A helical surface rich in basic side chains poses a mixed problem for an antibody. Its arginines and lysine repel positive charge but welcome acids and aromatic rings, while the nonpolar patches between them want close-fitting, greasy partners. The target here is a bacterial DUF1508 domain-containing protein, and the binder is an antibody Fv with a heavy and a light chain. Every structure and effect below is computed, not measured: plausible, but untested in the laboratory.

Target sequence: MSNGQYYFNLKASNGEVLVTSEGYTSKAGCMNGVDAVKINAVRGNQFIEKTSSNGKYYFNLKSQNGQIIATSQMYSNKNSMLGGIEAVRRYAPNARLDY

Starting binder sequence: VH: DVQLQESGPSLVKPSQTLSLTCSVTGDKIKHYIWSWIRKFPGNRLEYMGYVTLSGKAYYNPSLKSRISITRDTSKNQYYLDLNSVTTEDTATYYCANFVLDYWGQGTLVTVSA VL: DIVLTQSPATLSVTPGNSVSLSCRASQSIGDGLHWYQQKSHESPRLLIKYASSLESGIPSRFRGRGRGTRFRLSINSVETEDFGMYFCQQSYKLPPTFGGGTKLEIK

Computed backbone of the complex, before any changes:
């Protein structure tokens, strides 16, 4: 948590942060965000692939209303980014949340 | 390891409320999203709904006016209530996690006069 | 709701032979289809997630493929323990839905 807001991260088994949530003003709002990540990760069309201005790759996970609910780390190549998407799809729905 | 166990009456009369409990061991329910599914005679499966980490629920629209899914994190249990049942609600009821890779053993509930 | 149509309803096979089960979706679901096995008096068991990803502990003779509206589950060299019901399930759109099942039985 920074600047008085609540955040959560989804980490791979190696400790790598796969996605970081948007900032929330309350713990309850952050919990709704965790729900949203788990619910939307199983749906194949909720991931948006992106390229940064310096040529790195990343993705966003969006909710059904189109809002961005989580953002990945930067990846040096597209295959690594696609692997990150697959990890989120497979593991986020069953991830244990520590908050 | 996580284990799920359904409990409740095996016989319910028409127009009554069907009430089931899922008891979870091996982890705390507050960390996950939990589901109810039922299997009708003739092998048709129906997803009934889920309850989330924040305690909010999703209900299959086919059941929305009759179904309630709630939880009690202090008892590590979550619940299914299905109102105004008919004989067409006779089925084996399963609790499961959100992605449906852990299932309870199932409990047959018969709706009969 | 997305309707999943499984065929055939019953498939008779001699152990050692290979089989292929079909699941068709009423609209495109990408790879959002999963396969379950259910034996008598048991709960469903997840075999394959996201069309082709084999779950841990599931024998490699099980293989999934497909995308969009057409999906298949193959079992290479069927063993006696493989007989039972097989269901497909989609997670692409709420509510999640299941196919009507294929019964795999000994010939």

Residues are numbered sequentially along each chain shown, not by an antibody scheme. In the starting model, heavy L53 sits against target M31, K38 and L97, while heavy T52 and S54 hydrogen-bond to target D35. Heavy F98 covers target I39, V42 and P93. At the basic edge, heavy D27 pairs with target R96, and light D31 and E55 pair with target R89 and R90. Each round applies one or two mutations to the baseline, the best design so far.

The first round tries heavy L53R/light Y92K. Heavy L53, in CDR-H2, rests on target M31, K38 and L97, and its backbone hydrogen-bonds to target D35. Light Y92, in CDR-L3, makes a backbone hydrogen bond to target R43. If L53R/Y92K is made, the binder is predicted to bind the target much worse, so the baseline stays. The model places neither new side chain reliably. A likely reason is charge: both mutations bring a positive group near a basic target residue.

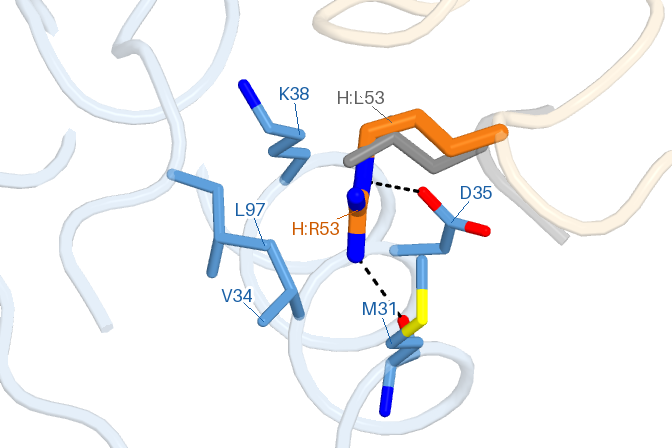
Heavy L53R in close-up, with the old side chain gray, the new one orange and target residues M31, V34, D35, K38 and L97 blue. Here and below, any dashes link polar atoms that lie close in one sampled model; only those that persist from model to model count as bonds in the text.

The next round takes heavy I33K/T52R. Heavy I33, in CDR-H1, lies against target K38; heavy T52, in CDR-H2, touches target D35 and hydrogen-bonds to it. If you make I33K/T52R in this binder, predicted binding to the target goes down sharply, and the baseline is kept. Again there is no reliable placement to read. Lysine facing target K38 probably contributes repulsion, but the pair cannot be separated.

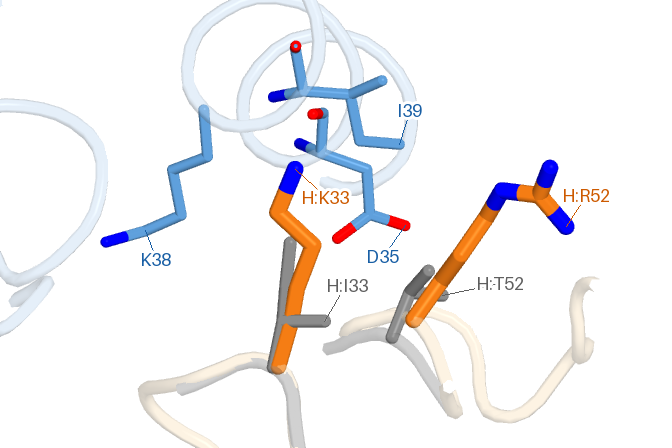
Heavy I33K and T52R, laid onto the earlier design's pose, near target D35, K38 and I39.

Now consider heavy Y32H/I33L, two neighbors in CDR-H1. Y32 leans on target N94, A95 and R96, and I33 on target K38. The Y32H/I33L substitution is predicted to enhance affinity for the target, and it becomes the new baseline. H32 keeps only the N94 contact, while L33 reaches I39 as well as K38, and heavy L53 gains contact with target V34. The added nonpolar contact may explain the gain, though the round doesn't show which mutation supplies it.

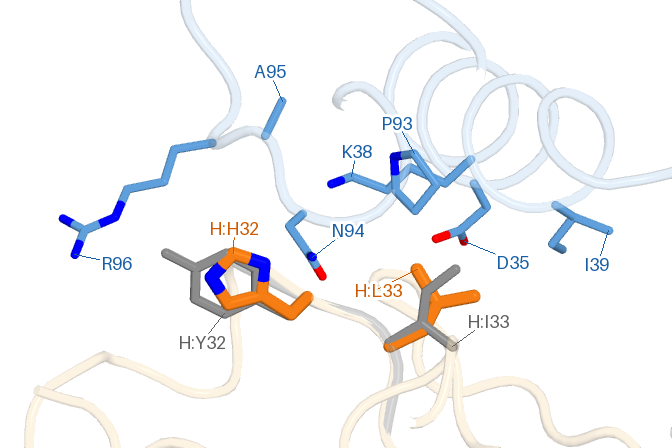
Heavy Y32H and I33L beside target D35, K38, I39, P93, N94, A95 and R96.

Next comes heavy L33F/light K93S. L33 now covers target K38 and I39; light K93, in CDR-L3, makes only marginal contact with target R43. If L33F/K93S is made, the binder is expected to bind the target much worse, and the baseline is unchanged. Neither replacement settles into a trustworthy position. Phenylalanine's larger, rigid ring may not fit where leucine does.

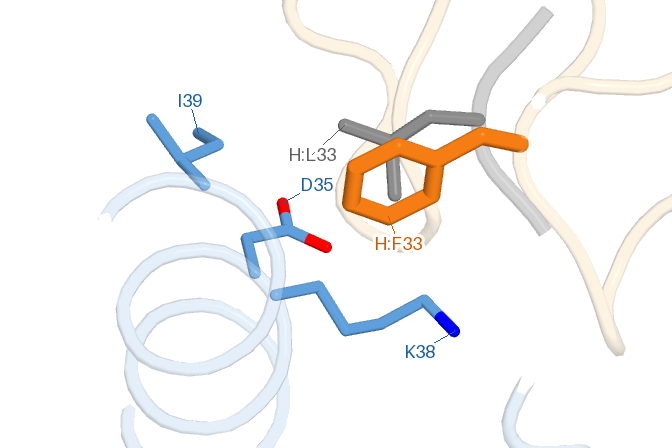
Heavy L33F near target D35, K38 and I39.

The following round pairs heavy H31Y with light L94H. H31, in CDR-H1, rests on target R96, and L94, in CDR-L3, on target R43. If you make H31Y/L94H in this binder, predicted binding to the target goes up, and the pair joins the baseline. Both new residues keep their predecessors' arginine contacts. Heavy Y50 gains a hydrogen bond to target R43, while heavy H32 loses its contact with N94. Aromatic rings generally sit well against arginine, which may favor both changes, but their shares are unknown.

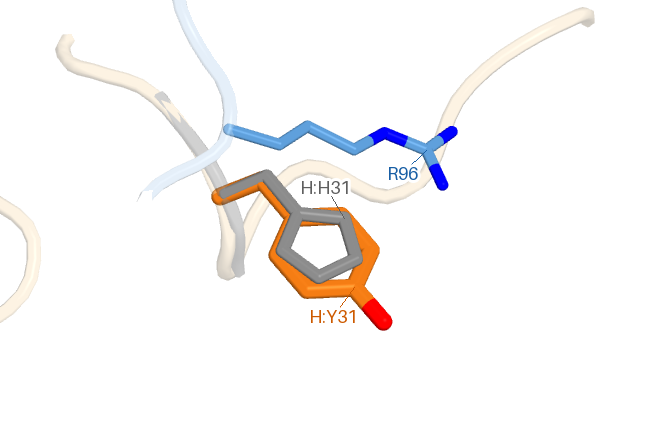
Heavy H31Y against target R96.

Heavy L33W/S54Y is next. L33 covers target K38 and I39. S54, in CDR-H2, touches target M31, hydrogen-bonds to N32 and D35 through its side chain, and to D35 through its backbone. The L33W/S54Y substitution is predicted to reduce affinity for the target greatly, so the baseline stands. The model offers no dependable position for either residue. Size is a reasonable suspect, since both replacements are much bulkier.

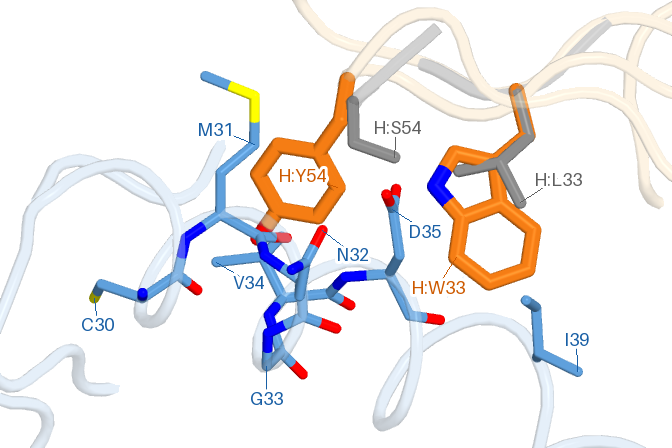
Heavy L33W and S54Y, laid onto the earlier design's pose, near target C30, M31, N32, G33, V34, D35 and I39.

The S54Y mutation returns with a different partner in heavy L53M/S54Y. L53 now touches target M31, V34, D35 and K38, with its backbone hydrogen-bonded to D35; S54 holds the contacts just described. If L53M/S54Y is made, the binder is predicted to bind the target about equally well, and the baseline is retained. M53 reproduces every L53 contact. Y54 gives up its side-chain hydrogen bonds but keeps the backbone one and lies against target A28, M31 and N32. That extra surface may offset the lost polar contacts. The result also makes L33W the likelier culprit in the previous round.

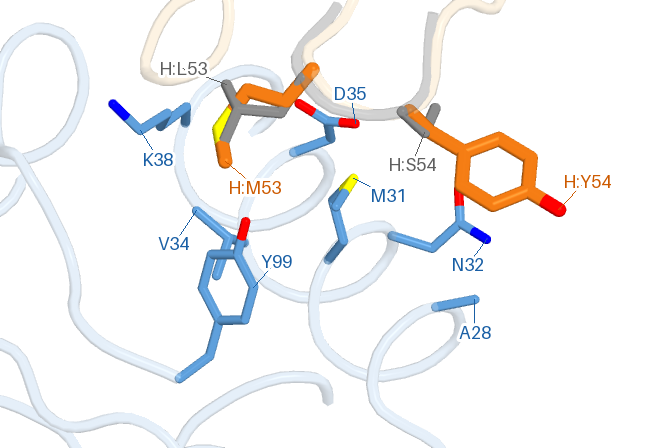
Heavy L53M and S54Y among target A28, M31, N32, V34, D35, K38 and Y99.

Heavy L33S/L53Y changes two leucines at once: L33 on target K38 and I39, and L53 on M31, V34, D35 and K38. If you make L33S/L53Y in this binder, binding to the target is expected to go down sharply, and the baseline remains. S33 has no steady target contact. Y53 keeps its backbone bond and most of its neighbors, but no longer rests on D35. Heavy K56 gains a hydrogen bond to target N32, and light Y50 loses one to the backbone of R89. The small, polar serine probably leaves the nonpolar site at 33 unfilled.

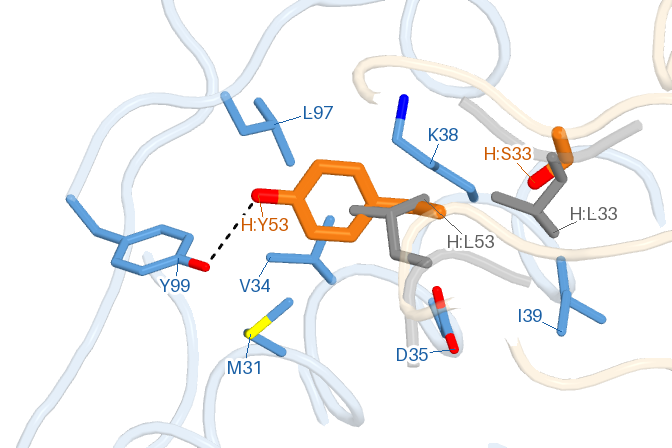
Heavy L53Y and L33S near target M31, V34, D35, K38, I39, L97 and Y99.

Heavy D101S/light S91I moves to the two CDR3 loops. Heavy D101 hydrogen-bonds to target N94, and light S91 to the backbone of target V42. The D101S/S91I substitution is predicted to reduce affinity for the target strongly; the baseline is untouched. S101 makes no steady contact, and I91 only grazes V42 and R43. Heavy N97 also loses its hydrogen bond to N94, and heavy L53 its contact with D35. The lost polar contacts are a plausible cause, and isoleucine's side chain cannot hydrogen-bond at all.

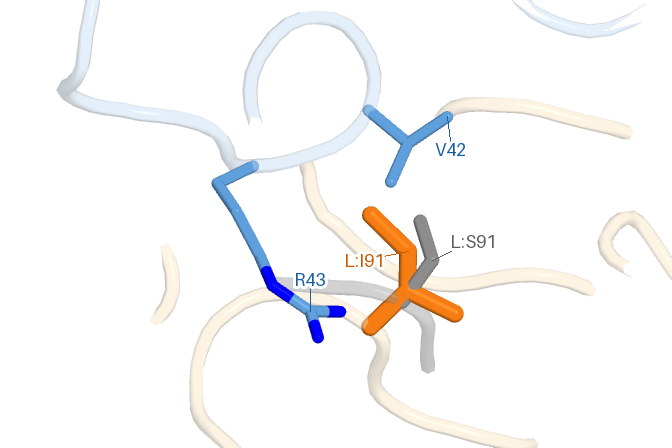
Light S91I beside target V42 and R43.

Heavy L33I/light D31W restores the starting residue at heavy 33, where leucine covers target K38 and I39. Light D31, in CDR-L1, forms a salt bridge with target R89 but sits near the like-charged E86. If L33I/D31W is made, the binder is predicted to bind the target worse, so the baseline holds. I33 touches only K38, W31 finds no steady partner, and heavy L53 loses M31 and D35. Loss of the salt bridge is one likely factor, as tryptophan carries no charge.

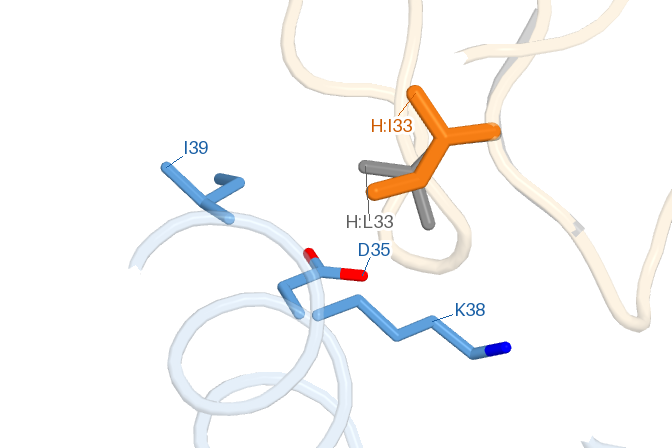
Heavy L33I near target D35, K38 and I39.

Heavy L33F/light H94I tests phenylalanine with another partner. L33 covers target K38 and I39; H94 rests on target R43. If you make L33F/H94I in this binder, predicted binding to the target goes down by a large margin, and the baseline is kept. With no reliable placement, contacts cannot explain the loss, though it agrees with the earlier phenylalanine result.

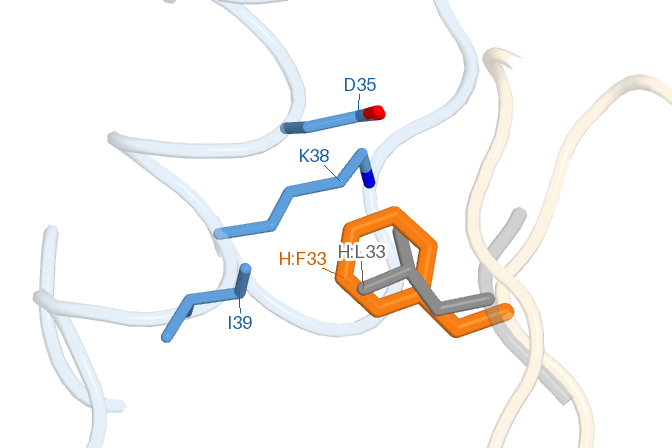
Heavy L33F, in a second pairing, near target D35, K38 and I39.

Heavy D27S/L53M comes next. D27, in CDR-H1, paired with target R96 at the start but has no steady contact in the current baseline. L53 still touches target M31, V34, D35 and K38. The D27S/L53M substitution is predicted to be nearly neutral with respect to affinity for the target, and the baseline is not replaced. S27 stays without contact, while M53 keeps all of leucine's partners and adds Y99. Methionine is similarly nonpolar, which probably makes the exchange easy.

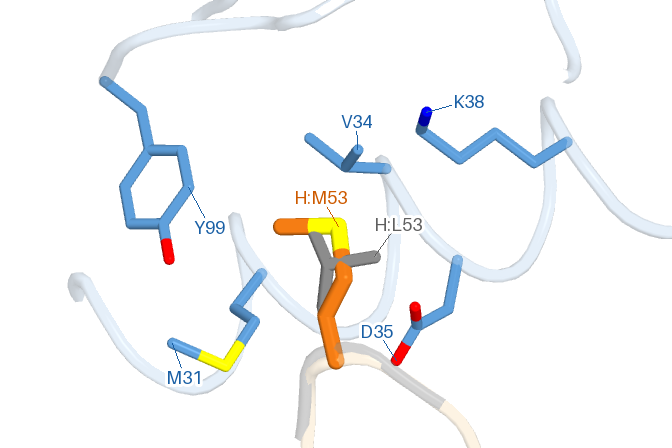
Heavy L53M among target M31, V34, D35, K38 and Y99.

Phenylalanine appears once more in heavy L33F/D101T. L33 covers target K38 and I39; D101 hydrogen-bonds to target N94. If L33F/D101T is made, the binder is expected to bind the target much worse, leaving the baseline in place. This time F33 is placed, touching D35, K38 and I39, so its contacts don't explain the drop. T101 has no steady contact, and heavy N97 loses its bond to N94. Heavy L53 also leaves D35, despite new contacts from heavy Y58 to I39 and light H94 to R43. The loss of polar contacts at N94 may contribute.

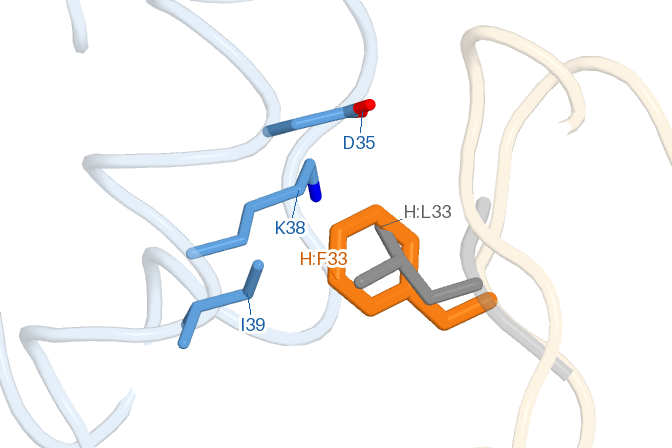
Heavy L33F, paired with D101T, near target D35, K38 and I39.

Heavy S54R/F98S joins CDR-H2 and CDR-H3. S54 touches target M31 and hydrogen-bonds to N32 and D35; F98 covers target I39 and V42. If you make S54R/F98S in this binder, binding to the target is predicted to go down, and the baseline persists. R54 spreads over A28, M31 and N32, keeping the N32 bond and its backbone bond to D35. S98 has no steady contact. Heavy H32 regains N94 and heavy V99 reaches V42, but heavy L53 loses M31. Swapping a large nonpolar ring for a small polar group at 98 is the likelier cost.

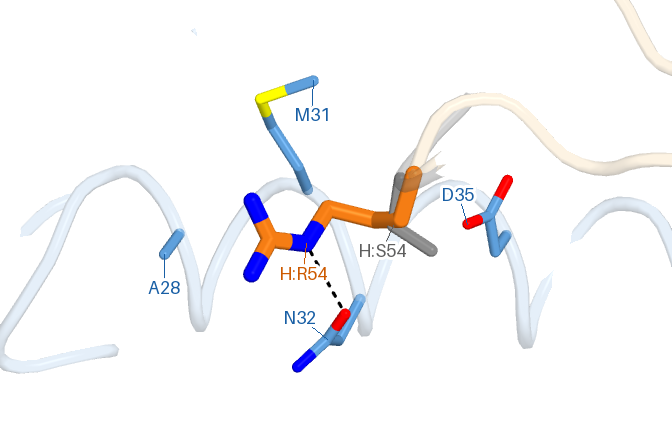
Heavy S54R near target A28, M31, N32 and D35.

Heavy K28N/Y31D stays within CDR-H1. K28 has no steady target contact, while Y31 rests on target R96. The K28N/Y31D substitution is predicted to reduce affinity for the target, so the baseline does not change. N28 remains without contact, and D31 only brushes K38 and A95. Aspartate has the opposite charge to R96 but no aromatic ring to lay against it, which may be what is missed.

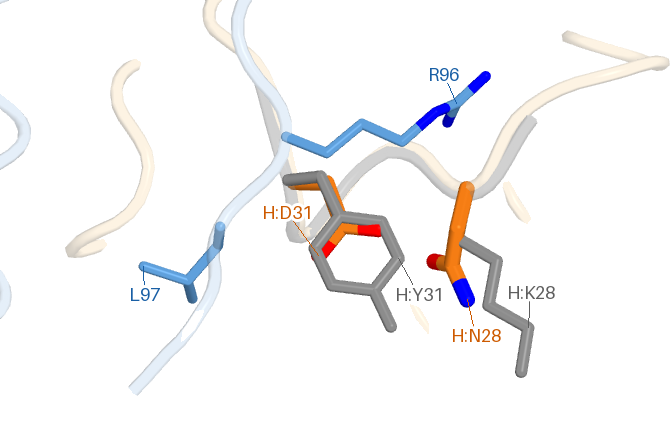
Heavy Y31D and K28N near target R96 and L97.

Heavy L53G/light S91R revisits two positions. L53 touches target M31, V34, D35 and K38; light S91 hydrogen-bonds to the backbone of V42. If L53G/S91R is made, the binder is predicted to bind the target much worse, and the baseline stays as it is. G53 has only slight contact with D35. R91 touches V42 without the hydrogen bond, and light K49 now lies near the like-charged R90. Heavy Y31 gains a backbone bond to K38, but heavy S54 loses M31. Glycine has no side chain to fill the nonpolar site, a probable part of the loss.

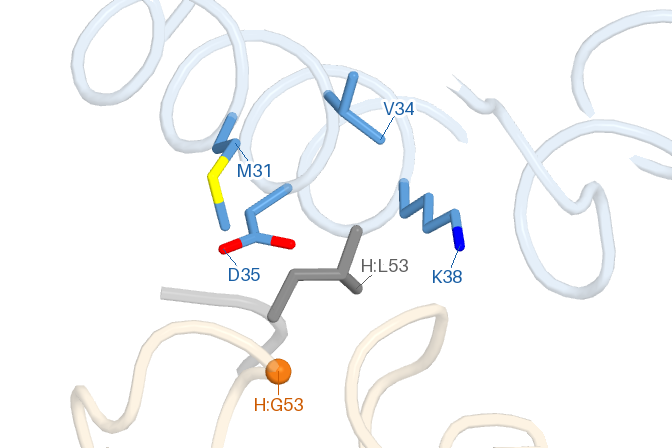
Heavy L53G near target M31, V34, D35 and K38.

The overall best is therefore the baseline carrying heavy H31Y/Y32H/I33L and light L94H. It is predicted to bind far better than the starting design, though confidence in its modelled interface is only moderate.

Final binder sequence: VH: DVQLQESGPSLVKPSQTLSLTCSVTGDKIKYHLWSWIRKFPGNRLEYMGYVTLSGKAYYNPSLKSRISITRDTSKNQYYLDLNSVTTEDTATYYCANFVLDYWGQGTLVTVSA VL: DIVLTQSPATLSVTPGNSVSLSCRASQSIGDGLHWYQQKSHESPRLLIKYASSLESGIPSRFRGRGRGTRFRLSINSVETEDFGMYFCQQSYKHPPTFGGGTKLEIK

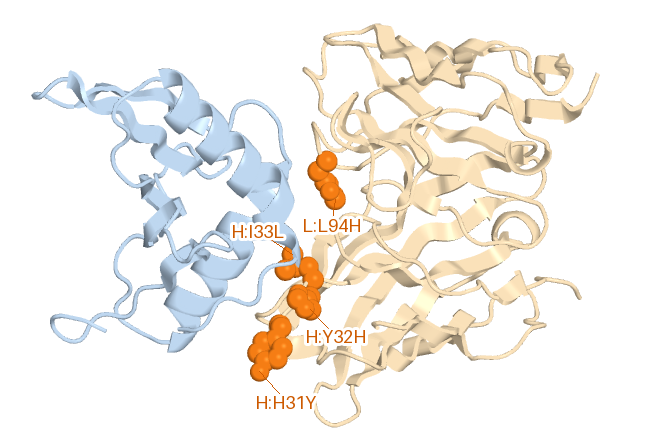
The whole final complex, with the target pale blue, the binder pale orange and the side chains that differ from the start shown as orange spheres.

The predictions favor a binder that matches each part of this surface. Heavy 33 appears to want leucine, over target K38 and I39: isoleucine, serine, lysine, phenylalanine and tryptophan all appear in weaker designs, though always with a second mutation. Heavy 53 favors a flexible nonpolar side chain, leucine or methionine, against M31, V34 and K38; arginine, tyrosine and glycine there occur only in much weaker pairs. Heavy F98 supplies nonpolar cover for I39 and V42, and is best kept.

Around these, polar contacts matter. Heavy T52 and S54 serve target D35, yet 54 seems tolerant, since tyrosine is accepted alongside L53M. Heavy D101 to N94 and light S91 to the backbone of V42 look worth preserving, as both replacements tried at each accompany large predicted losses.

At the basic edge, aromatic residues suit the arginines: heavy Y31 on R96 and light H94 on R43. Light D31 offers R89 an acid. Heavy D27, by contrast, seems dispensable once its contact has gone. What to avoid, on these predictions, is added positive charge near K38 or R43, oversized rings at heavy 33, and small or polar residues where the surface wants nonpolar cover. Because most mutations are tested in pairs, single changes are the natural way to check each lesson.